Side-chain substitutions in a nanobody directed at a CD3324 family protein

The target, a CD3324 family protein from an uncultured Acetatifactor species, is modelled with the sequence: MSYINADIVLPKELIKEIQKYVNGVNLYIPKVPEAKRACSSYRLELSRRNREIYQLSLQGEKVSELAATYFLSEKSIYRILGEMKRR

The starting binder is a 122-residue nanobody (VHH): QVQLVESGGGLVQAGGSLRLSCAASGRTSSILRIGWFRQAPGKERDIVAAITWSFDLTYYADSVKGRFTISRDNAKNTVYLQMNSLKPEDTAVYYCNANVKNFLSGGISKSWGQGTQVTVSS

Here is the predicted structure of the unmutated complex.
């Protein structure tokens, strides 16, 4: 199995963002067509938002405040929290 | 504690452009998102656009989609609102707002700038 150190190929800021999701692992980055590549970047940003929402919820933040902060419905916040808890 | 200072307002003709700036200072690591709001005379303060502080997810009110763009410069802790194709109905005082995590008491608090006037003449 071959791998490339992220420090060599990725900017430090991107590494810090990746570390919000995974840390200390080997990560496969699939080859992506141009249209799917743009979609995958957006999904990564959504995943980061949802992780932040989950961490704030664990720290005691109210669903209503999370909804207002991120411009989501309370229903969406509950769905996000349920999905993050199962992971 | 977070302080916000708006700038870039002014008088423009319809069809013109302005760029508003919102410079954040203080405990900026506590910011969750920055939003631009506007208030026309006799009206409630309405959301215009917002951007998350730690990543690049944005929100736009329907009335400004395609005309306004929100962005952030992390090095300057500054959020911009690029307003293009301005209309007389965009005339308002524009306010920058931060939702800020309160580390000690918990909860999310809000910090507001003093506002900057945008006037669009026909």
């Amino acid at each position: 199995m071959s791998y490339i150190n992220a420090d060599i190929v990725l900017p430090k800021e991107l590494i810090k963002e990746i570390q919000k999701y995974v840390n200390g692992v080997n990560l496969y980055i699939p080859k992506v067509p141009e249209a799917k590549r743009a979609c995958s970047s957006y999904r990564l940003e959504l995943s980061r938002r949802n992780r932040e929402i989950y961490q704030l919820s664990l720290q005691g933040e109210k669903v209503s405040e999370l909804a207002a902060t991120y411009f989501l419905s309370e229903k969406s916040i509950y769905r996000i929290l349920g999905e993050m808890k199962r992971r | 504690q977070v302080q916000l200072v708006e700038s870039g307002g002014g008088l423009v003709q319809a069809g013109g452009s302005l760029r508003l700036s919102c410079a954040a200072s203080g405990r900026t690591s506590s910011i969750l998102r920055i939003g631009w709001f506007r208030q026309a005379p006799g009206k409630e303060r309405d959301i215009v656009a917002a951007i998350t502080w730690s990543f690049d997810l944005t929100y736009y009110a329907d009335s400004v989609k395609g005309r306004f763009t929100i962005s952030r410069d992390n090095a300057k802790n500054t959020v911009y609102l690029q307003m293009n194709s301005l209309k007389p109905e965009d005339t308002a005082v524009y306010y920058c707002n931060a939702n800020v995590k309160n580390f000690l008491s918990g909860g999310i608090s809000k910090s507001w700038g003093q506002g900057t006037q945008v006037t669009v003449s026909s």

Residues are numbered sequentially along each chain, with no antibody numbering scheme. The site on the target is largely helical. One stretch presents Tyr42, Glu45, Leu46, Arg48, Arg49 and Glu52, and faces the binder's CDR2. The remainder comprises Leu56, Gln59, Glu65, Leu66, Thr69 and Tyr70, with the loop residues Glu61 and Phe71, and is approached by all three CDRs. All structures and binding changes described here are computational predictions, not observations. Each round modifies the best design so far, termed the baseline, and is compared with it.

1. Relative to the baseline, G107L is predicted to weaken the association with the target, and is set aside. Gly107, in CDR3, hydrogen-bonds through its backbone to the target's Glu61, whereas the variant yields no reliable bound structure. Glycine may permit a loop shape or a close approach that leucine's bulk prevents.

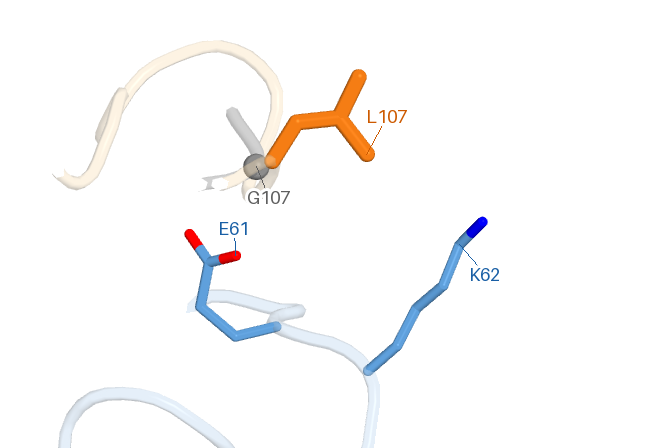
The G107L site near the target's Glu61 and Lys62, with the old side chain in gray, the new one in orange and target residues in blue. Only one of the repeated predictions is pictured each time, with dashes for its possible hydrogen bonds; only those that persist from model to model count as bonds in the text.

2. The S54K variant shows improved predicted binding and becomes the baseline. Ser54, in CDR2, only grazes the target's Glu52, while Lys54 forms a salt bridge with it. The longer, positively charged side chain probably helps by reaching a carboxylate that serine leaves largely unused.

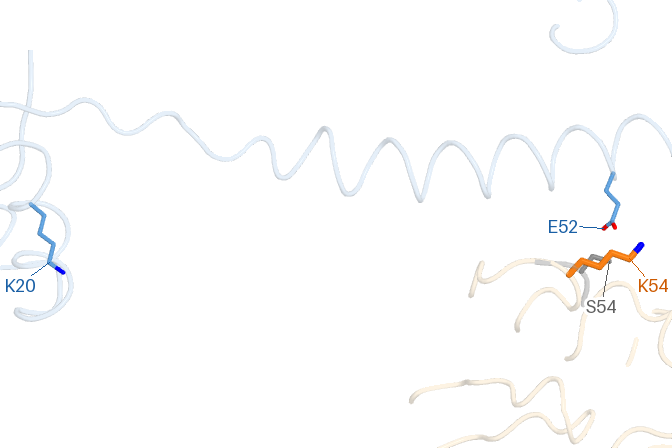
S54K with the target's Lys20 and Glu52.

3. Under Y59A, interaction with the target is expected to be strongly disfavoured, so Tyr59 stays. This CDR2 residue rests against the target's Phe71, and without it the model cannot place the binder with confidence. Alanine's methyl group is presumably too small to replace the contact between the aromatic rings.

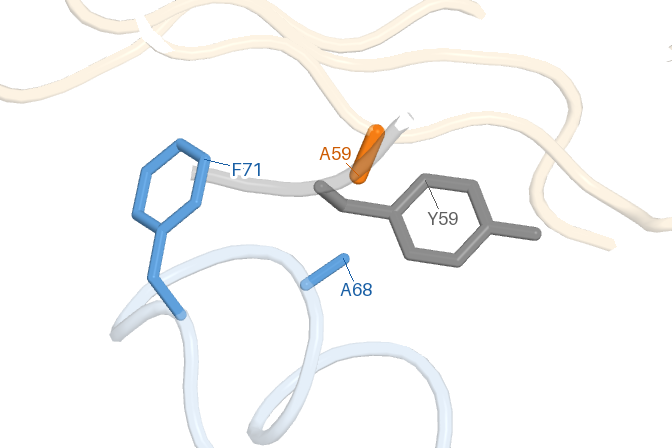
Y59A with the target's Ala68 and Phe71.

4. L32M greatly weakens the computed association and is discarded. Leu32, in CDR1, lies against the target's Leu56 and Thr69; no dependable complex emerges with methionine. Since both side chains are hydrophobic, the result suggests that leucine's compact, branched shape matters as well as its nonpolar character.

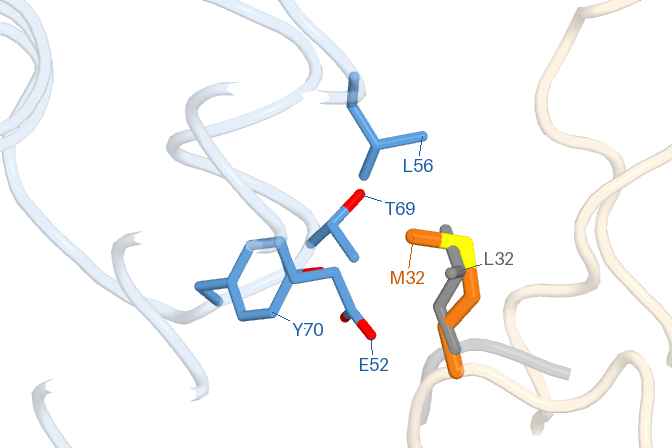
L32M with the target's Glu52, Leu56, Thr69 and Tyr70.

5. The L57R variant shows sharply reduced binding in the model and is not retained. Leu57, in CDR2, sits among the target's Tyr42, Glu45, Leu46 and Arg49, but the arginine variant has no well-defined placement. Although Glu45 offers an opposite charge, arginine would bring a polar group onto partly hydrophobic surface and close to the like charge of Arg49.

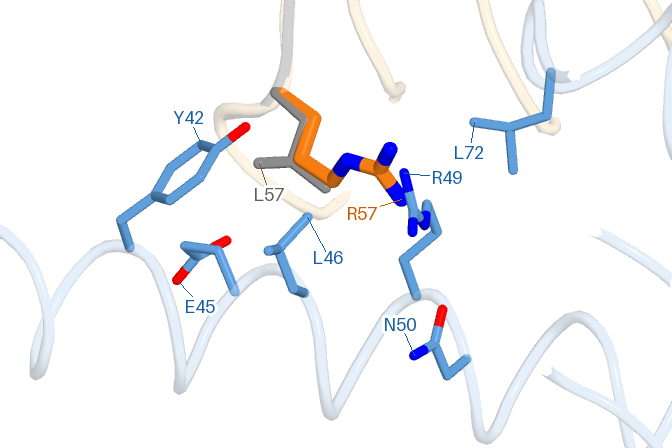
L57R with the target's Tyr42, Glu45, Leu46 and Arg49.

6. With L32R, interaction is predicted to be heavily disfavoured, and the baseline stands. Leucine's contacts with the target's Leu56 and Thr69 again give way to an uncertain binding geometry. Burying a charge here is probably costly, although the methionine result suggests that a long, flexible side chain fits poorly even when neutral.

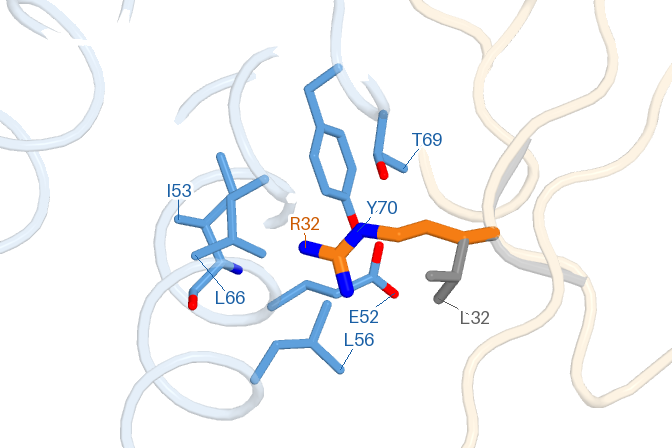
L32R with the target's Glu52, Leu56, Thr69 and Tyr70.

7. Relative to the baseline, S109Y leaves the predicted association essentially unaltered and is not carried forward. Neither serine nor tyrosine at this CDR3 position makes a persistent contact with the target. The added ring appears to have nothing to engage, despite lying next in sequence to the interface residue Ile108.

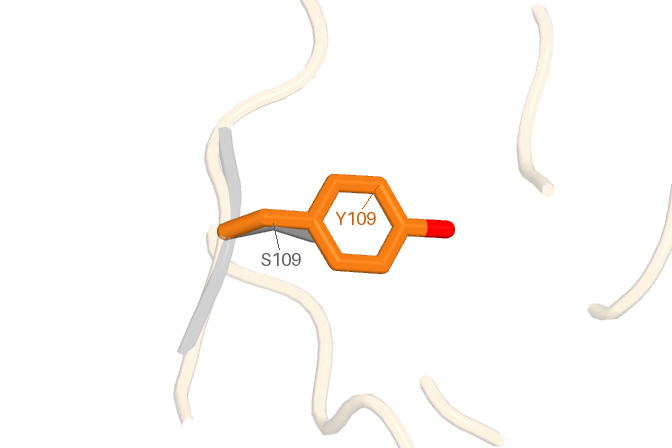
The S109Y site, with no target residue near enough to be drawn.

8. The Y59W variant shows little change in computed binding, and tyrosine is kept. Tryptophan leans on the target's Phe71 just as tyrosine does. Taken with the alanine result, this suggests that the position needs a substantial, probably aromatic, surface but gains nothing from a larger ring system.

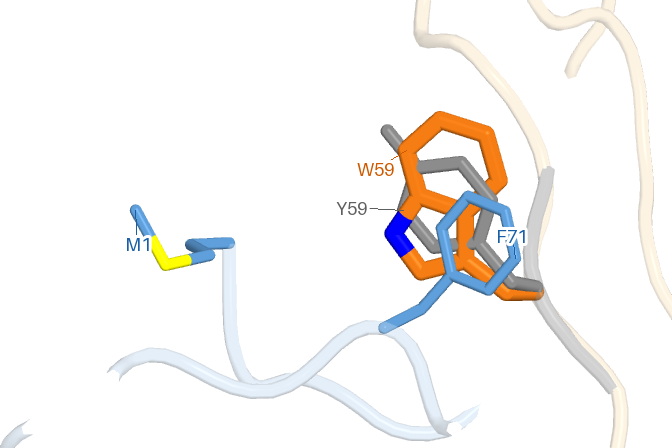
Y59W with the target's Met1 and Phe71.

9. Under I108L, interaction is expected to be disfavoured, so the substitution is dropped. Ile108, in CDR3, contacts the target's Glu61 and Glu65. Leucine preserves these contacts and adds a backbone hydrogen bond to Glu61, so the contacts do not explain the loss. Isoleucine's branching close to the backbone may suit the loop better.

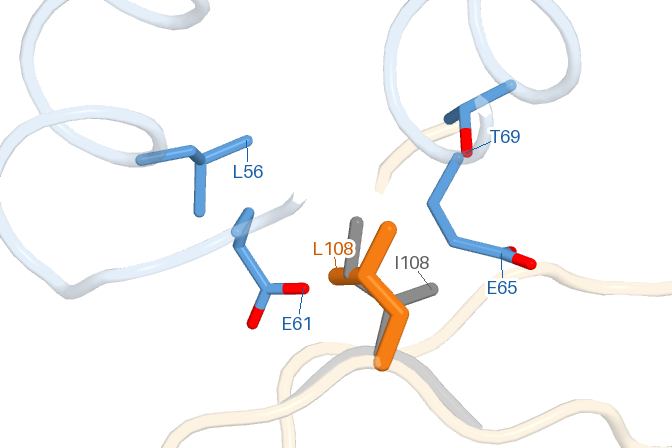
I108L with the target's Leu56, Glu61, Glu65 and Thr69.

10. T52D markedly weakens the modelled association and is rejected. Thr52, in CDR2, only brushes the target's Tyr70, yet the aspartate variant gives no trustworthy complex. So light a contact hardly accounts for the effect. A carboxylate may be poorly accommodated near the target's Tyr70 and acidic Glu52, or threonine may support the loop's shape.

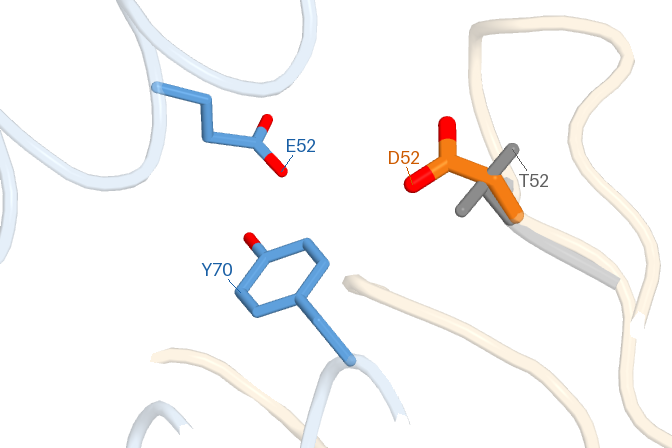
T52D with the target's Glu52 and Tyr70.

11. The R33S variant shows improved predicted binding and becomes the baseline. Arg33, in CDR1, hydrogen-bonds to the backbone of the target's Thr69 and lies against Thr69 and Phe71. Serine keeps the hydrogen bond and the Phe71 contact but gives up the packing against Thr69. Elsewhere in the binder, Phe55 gains contact with Glu45 and Ile108 with Thr69, while Asn99 loses its hydrogen bond to Thr69. The smaller side chain may let the surrounding loops settle more comfortably.

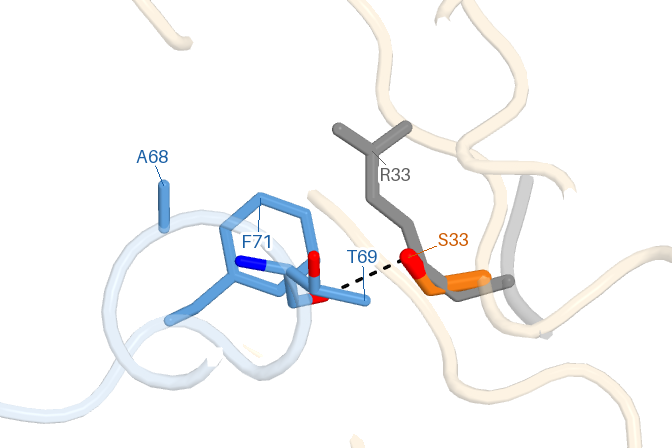
R33S with the target's Ala68, Thr69 and Phe71.

12. Under F55I+I108L, interaction is predicted to be largely unaffected, and the baseline is retained. In CDR2, Ile55 covers the same target residues as phenylalanine: Glu45, Arg48, Arg49 and Glu52. Leu108 keeps Glu61 and Glu65 and adds a backbone hydrogen bond to Glu61, but loses Thr69. The binder's Asp56 also gains packing against Glu45, while its Leu32 parts from the target's Leu56. A ring seems dispensable at position 55, although the substitutions could have offsetting effects.

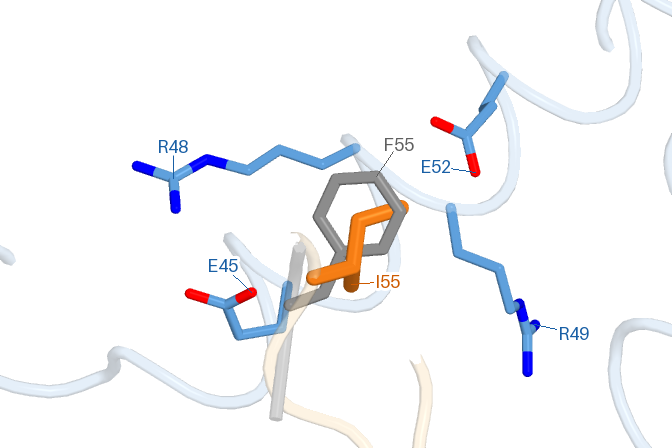
F55I with the target's Glu45, Arg48, Arg49 and Glu52.

13. Relative to the baseline, I108P severely weakens the predicted association and is abandoned. Ile108 now touches the target's Glu61, Glu65 and Thr69, whereas the proline variant cannot be positioned reliably. Proline restricts the backbone, lacks an amide hydrogen and has a shorter reach, any of which could disturb this part of CDR3.

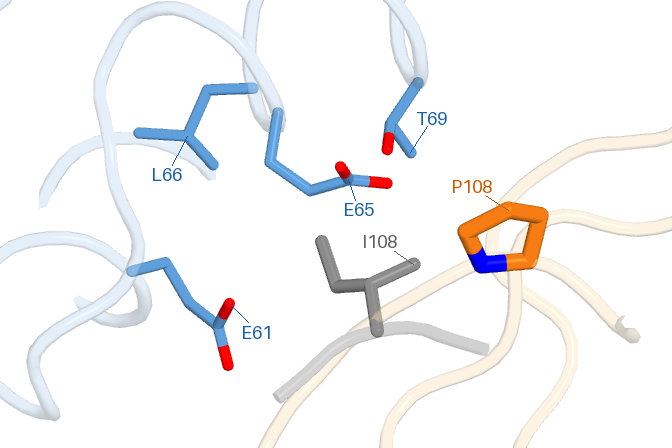
I108P with the target's Glu61, Glu65, Leu66 and Thr69.

14. The S33R+G107S variant shows much reduced binding in the model and is not adopted. Arg33 recovers its packing against the target's Thr69, and Ser107 keeps the backbone hydrogen bond to Glu61. The binder's Asn99 regains its hydrogen bond to Thr69, and the Ile108 backbone gains one to Glu61, so the contacts give no hint of the decline. Undoing round 11 probably contributes, and losing glycine may add to the cost, but G107S is not tested alone.

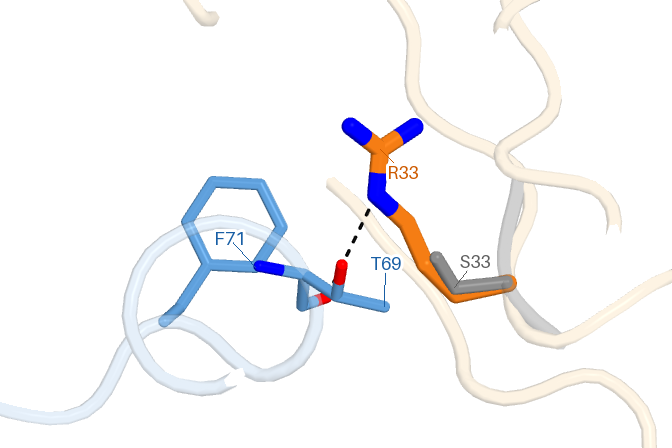
S33R with the target's Thr69 and Phe71.

15. Under L57R, now applied to the baseline carrying Ser33, interaction is expected to be strongly disfavoured, and leucine remains. As in round 5, the packing against the target's Tyr42, Glu45, Leu46 and Arg49 gives way to an unresolved complex. The recurrence suggests a local mismatch with arginine, whether position 33 holds arginine or serine.

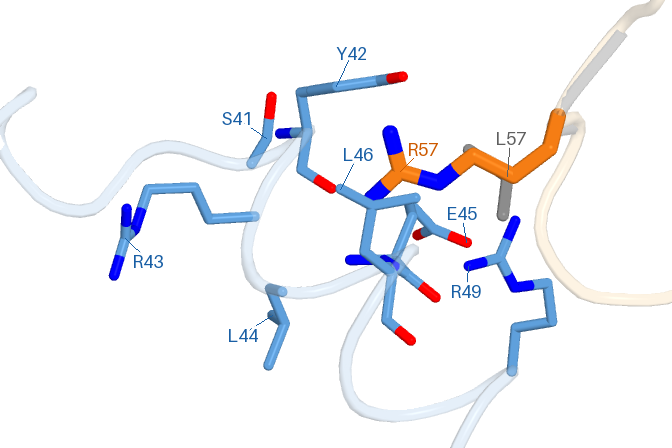
L57R with the target's Tyr42, Glu45, Leu46 and Arg49.

16. L57A+I108L substantially weakens the computed association, and neither substitution is kept. No credible bound arrangement is found. Alanine removes most of the side chain that meets the target's Tyr42, Glu45, Leu46 and Arg49, while leucine reshapes the one facing Glu61, Glu65 and Thr69. The truncation is a plausible cause, but I108L alone is also unfavourable in round 9, so the loss cannot be apportioned.

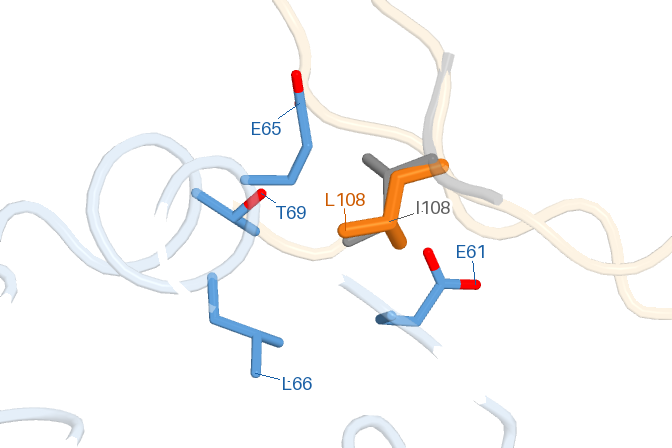
I108L with the target's Glu61, Glu65, Leu66 and Thr69.

17. The S33M variant shows reduced predicted binding, so serine is retained. Methionine spreads across the target's Thr69, Tyr70 and Phe71 but forfeits serine's hydrogen bond to the Thr69 backbone, and the binder's Phe55 loses contact with Glu45. Since arginine makes that hydrogen bond and also ranks below serine, the position appears to reward small size together with hydrogen bonding.

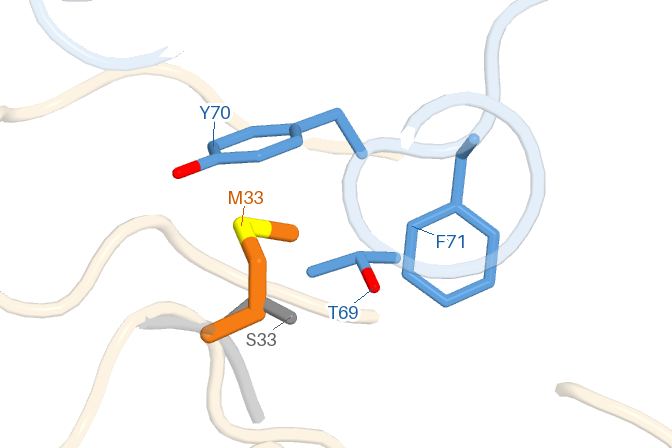
S33M with the target's Thr69, Tyr70 and Phe71.

18. Under D56M+L57F, interaction is predicted to be favoured, and the pair enters the baseline. Asp56, in CDR2, makes only marginal contact with the target's Glu45, whereas Met56 lies against Tyr42 and Glu45 and hydrogen-bonds to Glu45 through its backbone. Phe57 retains leucine's partners, Tyr42, Glu45, Leu46 and Arg49. The binder's Thr52 gains contact with Phe71 as the framework residue Ile47 loses it. Removing a negative charge beside Glu45 and enlarging the nonpolar surface could both help, though neither substitution is tested separately.

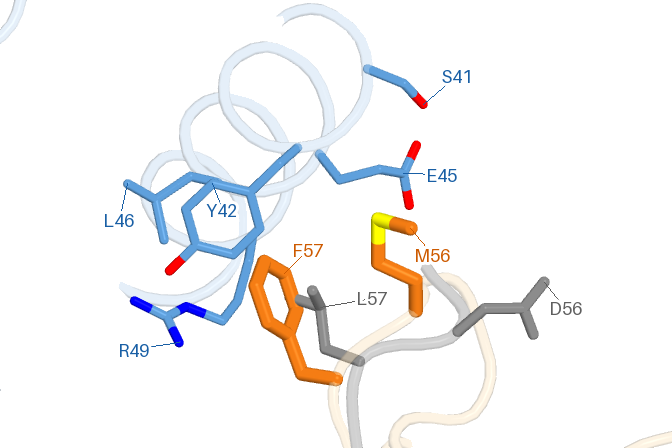
D56M+L57F with the target's Tyr42, Glu45, Leu46 and Arg49.

The best design overall carries R33S+S54K+D56M+L57F. It is predicted to bind far better than the starting nanobody, although its modelled interface is only moderately confident. Its sequence is: QVQLVESGGGLVQAGGSLRLSCAASGRTSSILSIGWFRQAPGKERDIVAAITWKFMFTYYADSVKGRFTISRDNAKNTVYLQMNSLKPEDTAVYYCNANVKNFLSGGISKSWGQGTQVTVSS

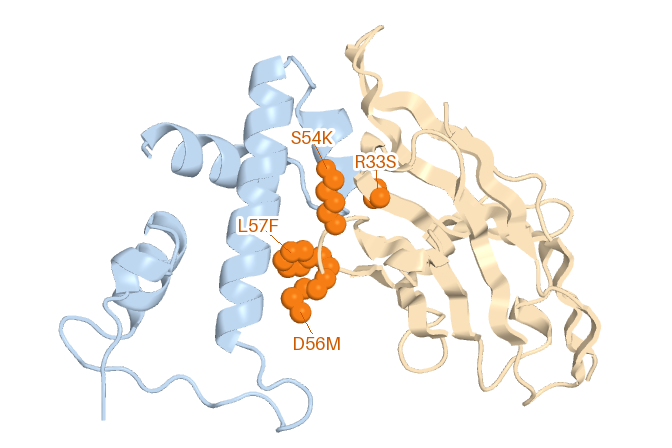
The final complex, with the target in pale blue, the binder in pale orange and the side chains that differ from the start as orange spheres.

Against this target, the predictions favour a CDR2 that lays nonpolar side chains along the helix from Tyr42 to Glu52. The binder's Met56 and Phe57 serve well as a pair, position 55 appears to accept phenylalanine or isoleucine, and Lys54 supplies a positive partner for the target's Glu52. Around the target's Leu56, Thr69 and Phe71, the preferred binder residues are a branched leucine at position 32, a small hydrogen-bonding serine at 33 and an aromatic residue at 59. In CDR3, glycine at 107 and isoleucine at 108 are best preserved, while the unvaried Asn99 and Lys101 meet the target's Thr69 and Glu61, respectively.

The same predictions argue against arginine at binder positions 32 and 57, aspartate at 52, long side chains at 33, leucine at 107 and proline at 108. Truncation to alanine is disfavoured at 59 and suspect at 57, and even conservative exchanges, such as methionine at 32 or leucine at 108, can carry a cost. Throughout, the model appears to favour well-fitted side chains and suitably placed charge over a mere accumulation of contacts.